The starting design was a 64-residue minibinder with three helices, set against an HK97 gp10 family phage protein from Hyphomicrobiales. All structures and binding effects described here were computed, and none was measured.

Target sequence: MGNDGLDDLMKAFDRVKKAPRDAVLKALATSAESIASTQRVLAPQDTGALKQSITVTMPGQSTPPYSQPGGNRVAGPAEVIITVGDADTRYPHIIEYGTSKADAQPFFWPGFRLQRKRAQQRIDRAGRKAIRDAWKGTTSQ

Starting binder sequence: QFNESPAEKALRIARSKGPEALRKARELIRKFEERKREEGGEEDEEERFLFYLFVIVVIEILSQ

Structure prediction before any mutation:
């Protein structure tokens, strides 16, 4: 029973944990859109339909049919998914990886890699700030 | 090369703040993990991630 300081901190976590959840989800969504924007810039110039098929899917929603990577699936409650392709645009793999007759013009994974560190930093910063603000709000006027 | 887990990050930061901070971080983590086992082992990766961010914040505030 006897560790009141640790118990108080555990109670503080329980009181504040919802605030960082919302902040982290917003940071995930912002990061995903930044990644998608970078991917659209990197996509080959003649590929407007391909660019338009780059999709950010929010929790509880389904990715477009025939989208890549991972195919059509539902995003989890704390998951934001970035895909390319849909029922009308089924060729992103050919553009990304090339064929025996056409050179690769990668855009999807390079766009993700260019933004990955920024995305992680944004998510960490948002979560930590939300915890600090909520915790200080519960301990001060 | 290898990504650092949230728990590894929290302990690394605690270690850099000194032995008292490291002790506090370990105690918090242990208490959280005991609670999760008592709750029947329900896995919530988001809650674990948020908890380890909370540990980092606690250590930073207490250490100034």
């Amino acid at each position: 029973m006897g560790n009141d300081g640790l118990d108080d901190l555990m109670k503080a976590f329980d009181r504040v944990k919802k605030a960082p959840r919302d902040a982290v989800l917003k940071a995930l969504a912002t990061s995903a859109e930044s990644i998608a924007s970078t991917q659209r810039v990197l996509a080959p110039q003649d590929t407007g339909a391909l660019k338009q098929s780059i999709t950010v899917t929010m929790p509880g929603q389904s990715t477009p049919p025939y989208s890549q990577p991972g195919g059509n699936r539902v995003a989890g409650p704390a998951e934001v998914i970035i895909t390319v392709g849909d029922a009308d645009t089924r060729y992103p793999h050919i553009i990304e990886y090339g064929t025996s007759k056409a050179d690769a013009q990668p855009f999807f994974w390079p766009g993700f890699r260019l933004q990955r560190k920024r995305a992680q930093q944004r998510i960490d910063r948002a979560g930590r700030k939300a915890i600090r603000d909520a915790w200080k709000g519960t301990t001060s006027q | 090369q290898f990504n650092e887990s949230p728990a590894e990050k929290a302990l690394r930061i605690a270690r850099s703040k000194g032995p008292e901070a490291l002790r506090k971080a370990r105690e918090l983590i242990r208490k959280f993990e005991e609670r999760k086992r008592e709750e029947g082992g329900e896995e919530d990766e988001e809650e674990r991630f948020l908890f380890y961010l909370f540990v980092i914040v606690v250590i930073e505030i207490l250490s100034q």

The binder's second helix lay along the target's Leu6, Leu9 and Met10, with salt bridges to Asp7 and Asp14. Its third helix reached both that stretch and the target helix running from Ile123 to Trp135, while its first helix contributed a salt bridge to Asp124. Each variant was built on the best design so far, the incumbent, and compared with it.

## Variant 1: positions 54 and 61

The binder received glutamine in place of Phe54 and arginine in place of Ile61. Phe54 had nestled among the target's Leu9, Ala12, Phe13, Val16 and Ile131, and Ile61 had rested on Trp135. Predicted affinity decreased sharply, and no reliable pose emerged. A polar amide is a poor substitute for a ring in such oily surroundings, which suggested Gln54 as the cause, although the replacements were not separated.

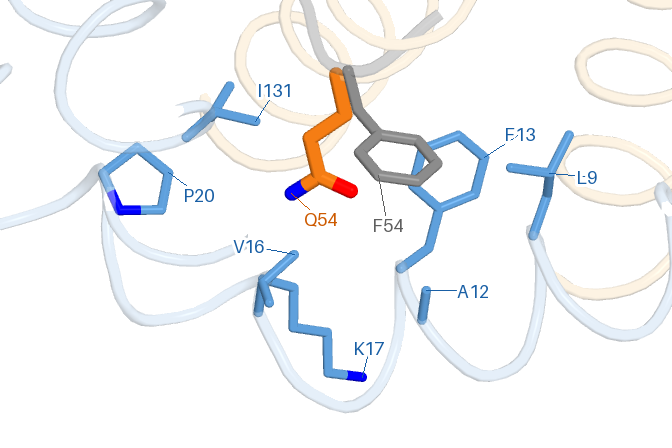
Glutamine in place of Phe54 near the target's Leu9, Phe13 and Ile131, with the old side chain gray, the new one orange and target residues blue. These views use one predicted model apiece and draw its polar contacts as dashes; a bond that most other predictions lack is treated as absent in the text.

## Variant 2: positions 9 and 53

Proline went in place of Lys9, and alanine in place of Leu53. The lysine had paired with the target's Asp124 while sitting near the like-charged Arg128; the leucine had covered Gly127 and Arg128. Computed binding held level. Pro9 made no lasting contact and Ala53 reached only Arg128, so neither original side chain seemed essential.

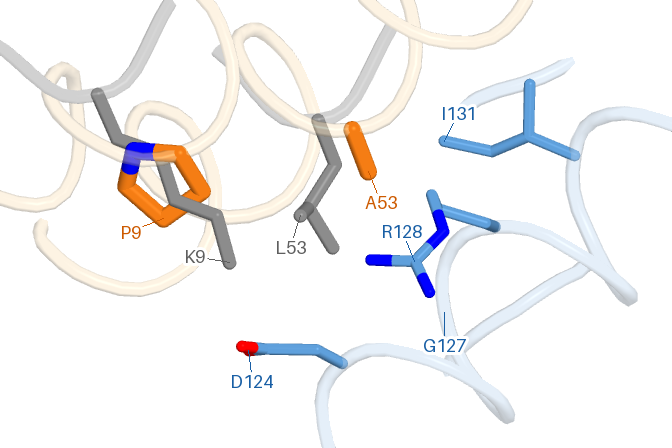
Alanine in place of Leu53 and proline in place of Lys9, with the target's Asp124, Gly127 and Arg128.

## Variant 3: positions 53 and 61

This variant had tryptophan in place of Leu53 and arginine in place of Ile61, residues that had touched the target's Gly127 and Arg128, and its Trp135, respectively. The modelled interaction got stronger, making this the incumbent.

Trp53 spread across the target's Val24, Ile123, Gly127, Arg128 and Ile131 and hydrogen-bonded to Asp124. Arg61 stayed against Trp135 and added a hydrogen bond to Thr139. Either could have helped, since both combined packing with a polar contact. Arginine's acceptance here also pointed back to Gln54 as the trouble in variant 1.

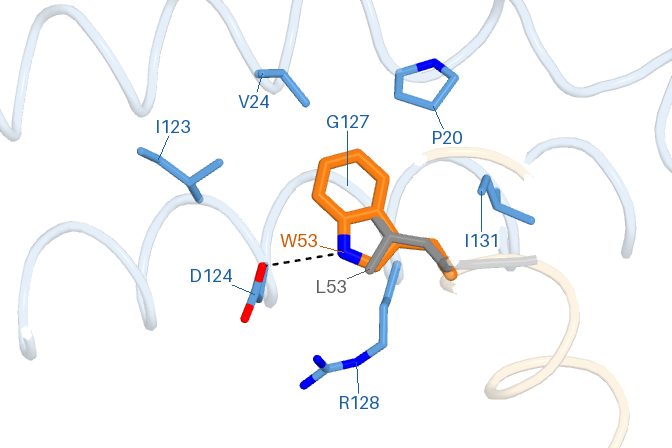
Tryptophan in place of Leu53, with the target's Val24, Ile123, Asp124 and Arg128.

## Variant 4: positions 24, 53 and 59

Next came leucine in place of Lys24, glutamine in place of Trp53 and valine in place of Ile59. Lys24 had only grazed the target's Leu9, Trp53 had held its broad patch around Asp124, and Ile59 had made no regular contact. Predicted affinity increased, and all three were carried forward.

Leu24 settled against the target's Met1 and Leu9, a natural setting for a nonpolar side chain. Gln53 lay against Asp124 and hydrogen-bonded to Arg128, while Val59 stayed clear. The binder's Phe49 also regained contacts with Val24 and Ile123 that it had lost in variant 3. The gain could not be assigned to one replacement, but position 53 apparently did not need bulk.

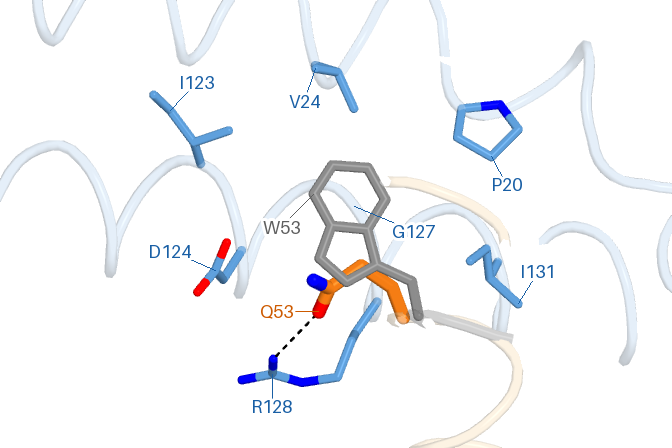
Glutamine in place of Trp53, with the target's Asp124, Gly127 and Arg128.

## Variant 5: positions 23, 57 and 61

The replacements were threonine in place of Arg23, glutamate in place of Val57 and glycine in place of Arg61. Arg23 had brushed the target's Met1, Val57 had touched Arg128, Arg132 and Trp135, and Arg61 had leaned on Trp135. The predicted effect was strongly negative.

Glu57 formed salt bridges with both target arginines, but neither it nor Gly61 touched Trp135, and Thr23 had no steady partner. The binder also lost the Gln53 hydrogen bond and Glu60's bridge to Arg132. The new charge pairs probably could not repay these losses, and glycine may have loosened the helix.

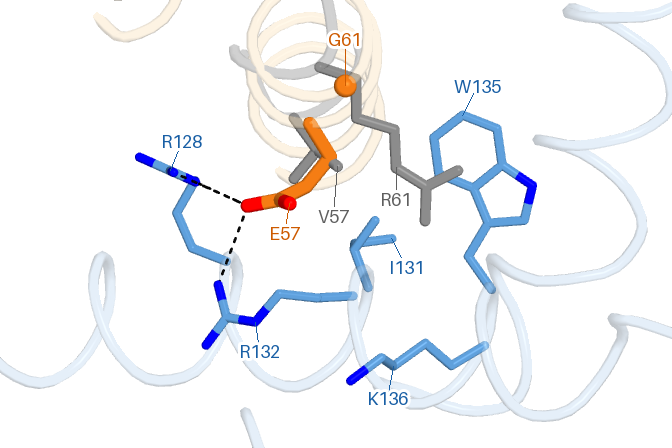
Glutamate in place of Val57 and glycine in place of Arg61, with the target's Arg128, Arg132 and Trp135.

## Variant 6: positions 28 and 51

Phenylalanine was put in place of Leu28, which had met the target's Leu6 and Leu9, and proline in place of Phe51, which had met Met10 and Phe13. Computed binding went far down, leaving no trustworthy pose. Proline lacks the backbone hydrogen that a helix needs and may have disrupted the third helix, though crowding by Phe28 could not be excluded.

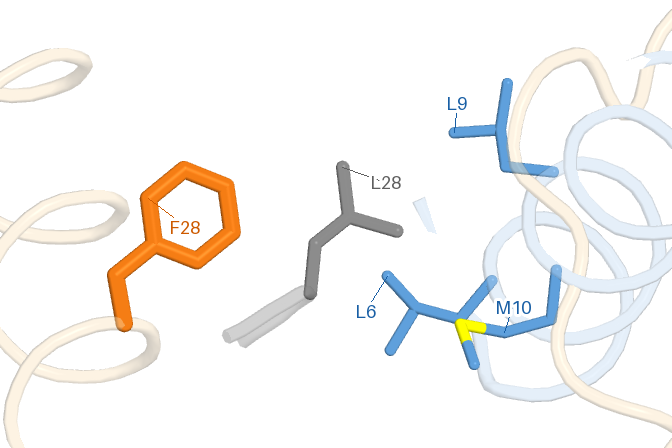
Phenylalanine in place of Leu28, laid onto the earlier design's pose beside the target's Leu6, Leu9 and Met10.

## Variant 7: positions 9, 38 and 49

Here the binder took alanine in place of Lys9, arginine in place of Glu38 and tyrosine in place of Phe49. Lys9 had bridged to the target's Asp124, Glu38 had been free of the target, and Phe49 had touched Val24, Ile123 and Asp124. Predicted affinity was essentially unchanged. Tyr49 kept Ile123 and hydrogen-bonded to Asp124, perhaps offsetting the lost bridge and Val24 contact. Ala9 and Arg38 made no persistent contact.

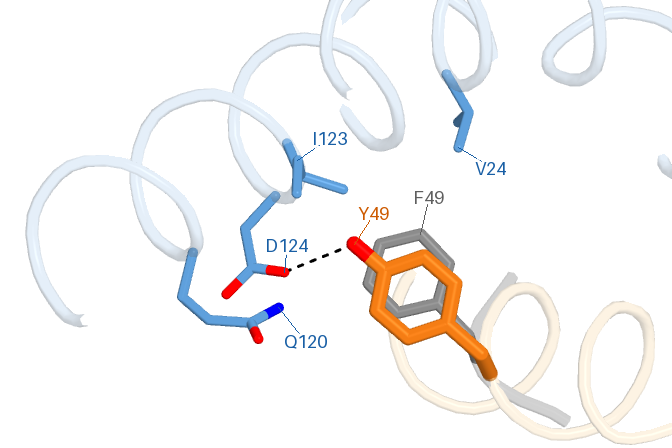
Tyrosine in place of Phe49, with the target's Val24, Ile123 and Asp124.

## Variant 8: positions 32 and 49

Tyrosine in place of Phe49 returned, now with leucine in place of Phe32, whose ring had rested on the target's Met10. The modelled interaction was about as strong as the incumbent's. Tyr49 again hydrogen-bonded to Asp124 but gave up its packing, and Leu32 scarcely reached Met10. A polar contact seemed to have been traded evenly for nonpolar ones.

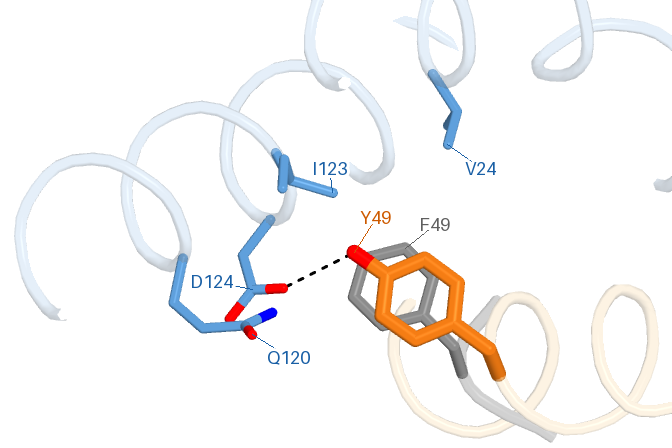
Tyrosine in place of Phe49, with the target's Gln120, Ile123 and Asp124.

## Variant 9: positions 9 and 53

Alanine in place of Lys9 was combined with isoleucine in place of Gln53. The lysine had paired with the target's Asp124, and the glutamine had hydrogen-bonded to Arg128. Predicted affinity decreased greatly.

Ala9 was out of contact, and Ile53 lay on Gly127, Arg128 and Ile131 without a hydrogen bond. Because Ala9 had been tolerated in variant 7, isoleucine was the likelier cause, plausibly because it offered nothing polar to a charged patch.

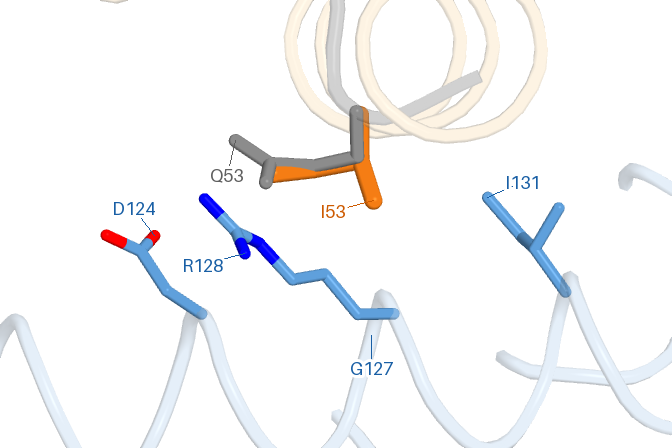
Isoleucine in place of Gln53, with the target's Gly127, Arg128 and Ile131.

## Variant 10: positions 3 and 27

This variant carried isoleucine in place of Asn3, a loop residue just within reach of the target's Arg116, and alanine in place of Glu27, which had touched Leu6. The predicted effect was neutral. Ile3 rested on Arg116 and Ala27 still met Leu6, suggesting that the loop contact added little and the glutamate's charge was dispensable.

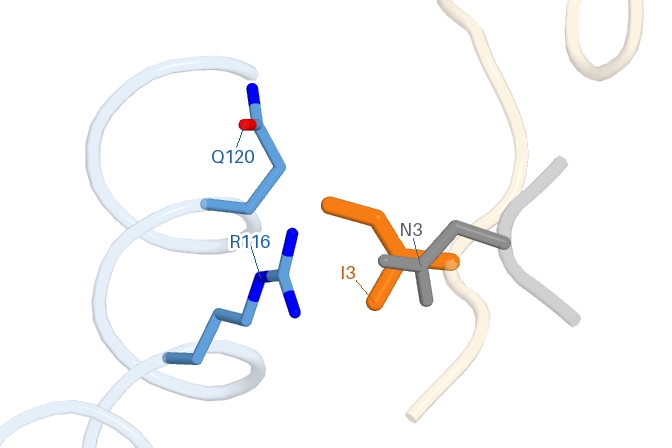
Isoleucine in place of Asn3, with the target's Arg116 and Gln120.

## Variant 11: positions 54 and 61

Tryptophan went in place of Phe54, in the hollow lined by the target's Leu9, Ala12, Phe13, Ile131 and Trp135, and valine in place of Arg61, beside Trp135. Computed binding stayed much the same. Trp54 retained those neighbors and reached Val16, while Val61 kept touching Trp135. The hollow appeared to accept a larger ring, and position 61 seemed to need packing more than charge.

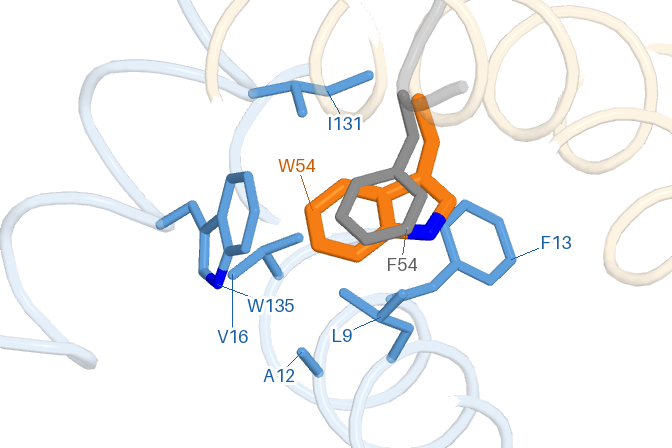
Tryptophan in place of Phe54, with the target's Leu9, Phe13, Val16, Ile131 and Trp135.

## Variant 12: positions 31 and 35

The second helix received serine in place of Lys31 and tryptophan in place of Arg35. Lys31 had stretched over the target's Leu6 and Met10 and paired with Asp7; Arg35 had paired with Asp14. The modelled interaction got much weaker, and the binder could not be placed with confidence. Removing both positive charges opposite these aspartates was a likely reason, though lost packing or tryptophan's bulk could also have mattered.

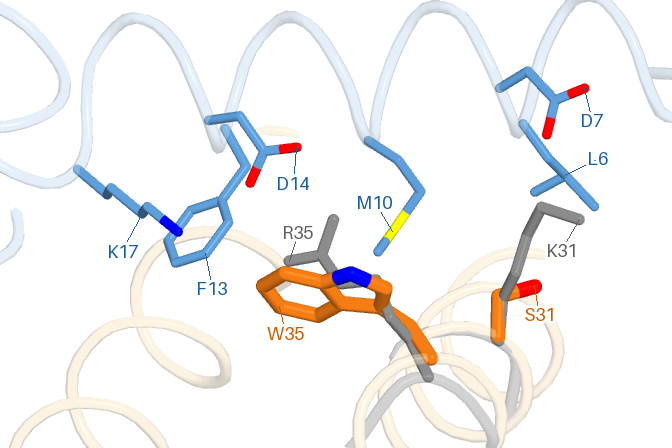
Serine in place of Lys31 and tryptophan in place of Arg35, laid onto the earlier design's pose near the target's Asp7, Met10 and Asp14.

## Variant 13: positions 9 and 53

Histidine was tried in place of Lys9, with phenylalanine in place of Gln53, the binder's partners for the target's Asp124 and Arg128. Computed binding went down steeply. His9 only skimmed Asp124, and Phe53 lay against Ile123, Asp124 and Gly127 with no hydrogen bond. Unlike tryptophan and glutamine, phenylalanine has no polar group, which may explain the drop, although His9 was never tested separately.

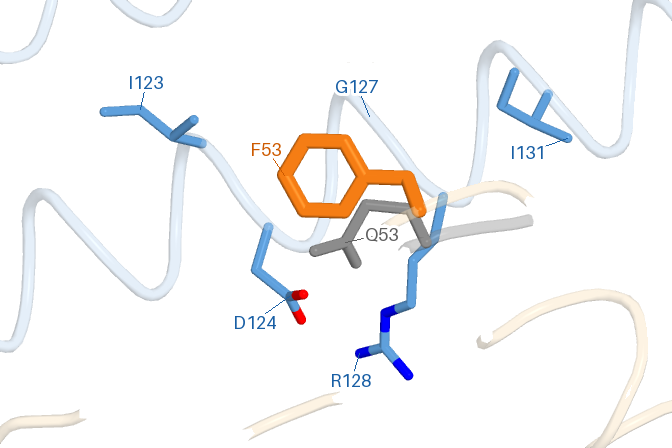
Phenylalanine in place of Gln53, with the target's Ile123, Asp124 and Gly127.

## Variant 14: positions 2 and 32

The binder was given proline in place of Phe2, a loop residue with no stable target contact, and tyrosine in place of Phe32, which had sat on the target's Met10. The predicted effect was positive, and this became the incumbent. Pro2 lightly touched Arg116, and Tyr32 stayed on Met10. These modest differences in contact did not explain the gain.

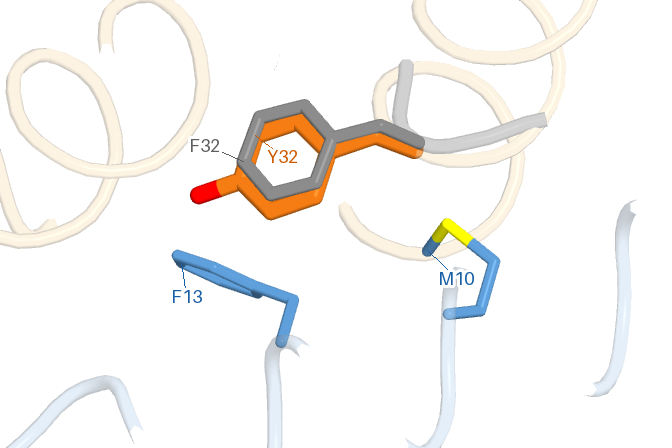
Tyrosine in place of Phe32, with the target's Met10 and Phe13.

## Variant 15: positions 47 and 51

Asparagine went in place of Glu47, and leucine in place of Phe51. Glu47 had touched the target's Phe13 and formed a salt bridge with Lys17, while Phe51 had spanned Met10 and Phe13. Predicted affinity decreased. Asn47 hardly reached either former partner, and Leu51 kept only Phe13. The lost charge pair, the reduced cover over Met10, or both were probably responsible.

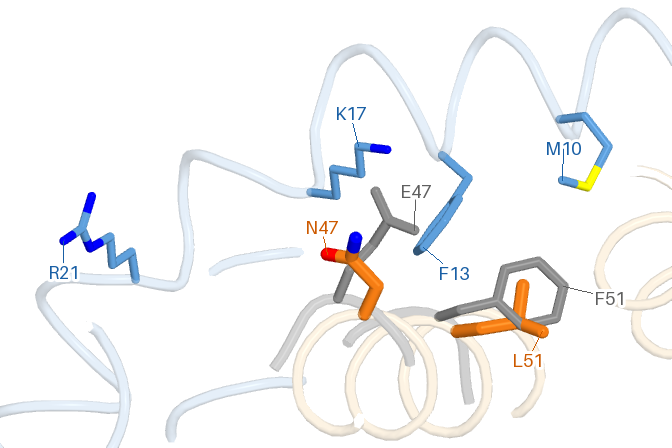
Asparagine in place of Glu47 and leucine in place of Phe51, with the target's Met10, Phe13 and Lys17.

## Variant 16: positions 27 and 51

Alanine in place of Glu27, next to the target's Leu6, was paired with tryptophan in place of Phe51, over Met10 and Phe13. Computed binding showed no clear change. Both new residues kept those contacts, consistent with position 51 accepting either large aromatic ring.

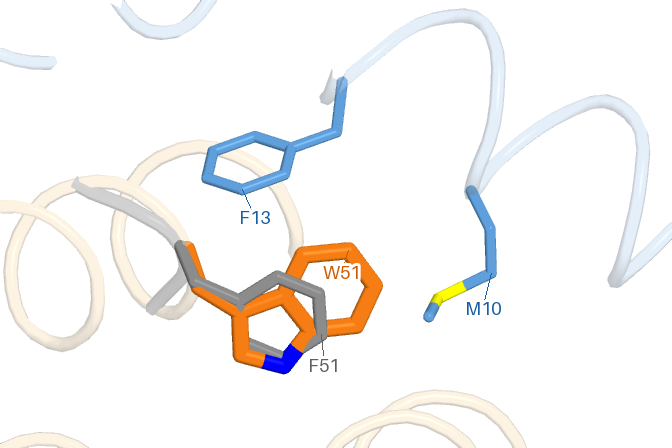
Tryptophan in place of Phe51, with the target's Met10 and Phe13.

## The resulting design

Variant 14 was the best overall, with a confidently modelled interface and much higher predicted affinity than the start. It carried Pro2, Leu24, Tyr32, Gln53, Val59 and Arg61.

Final binder sequence: QPNESPAEKALRIARSKGPEALRLARELIRKYEERKREEGGEEDEEERFLFYQFVIVVVERLSQ

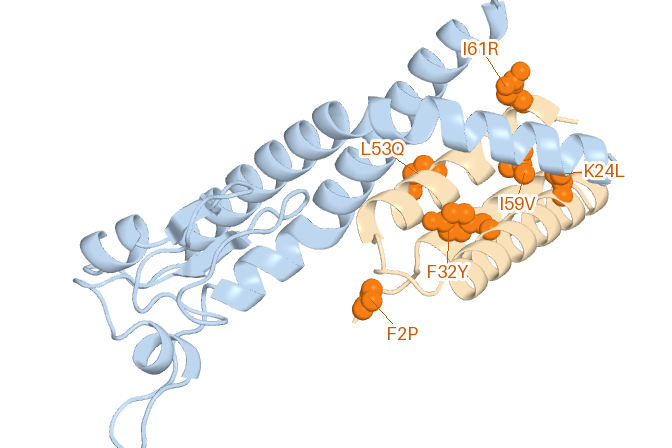
The final complex, with the target pale blue, the binder pale orange and side chains that differ from the start as orange spheres.

## What the predictions favored

The predictions favored a nonpolar center: aromatic rings at binder positions 51 and 54 against the target's Met10, Phe13 and Ile131, leucines at 24 and 28 beside Leu9, and side chains at 57 and 61 that covered Trp135. Around it they favored matched charges, with the binder's Lys31, Arg35 and Glu47 facing Asp7, Asp14 and Lys17. Position 53 did best with a side chain able to hydrogen-bond to the target's Asp124 or Arg128, as glutamine did. Binder positions 9, 27 and 49 appeared more forgiving.

Since replacements always came in groups, the cautions remained inferences. The predictions argued against a polar residue at 54, isoleucine or phenylalanine in place of Gln53, proline within the third helix, stripping the second helix of its salt bridges, and giving up contact with the target's Trp135 for new charge pairs.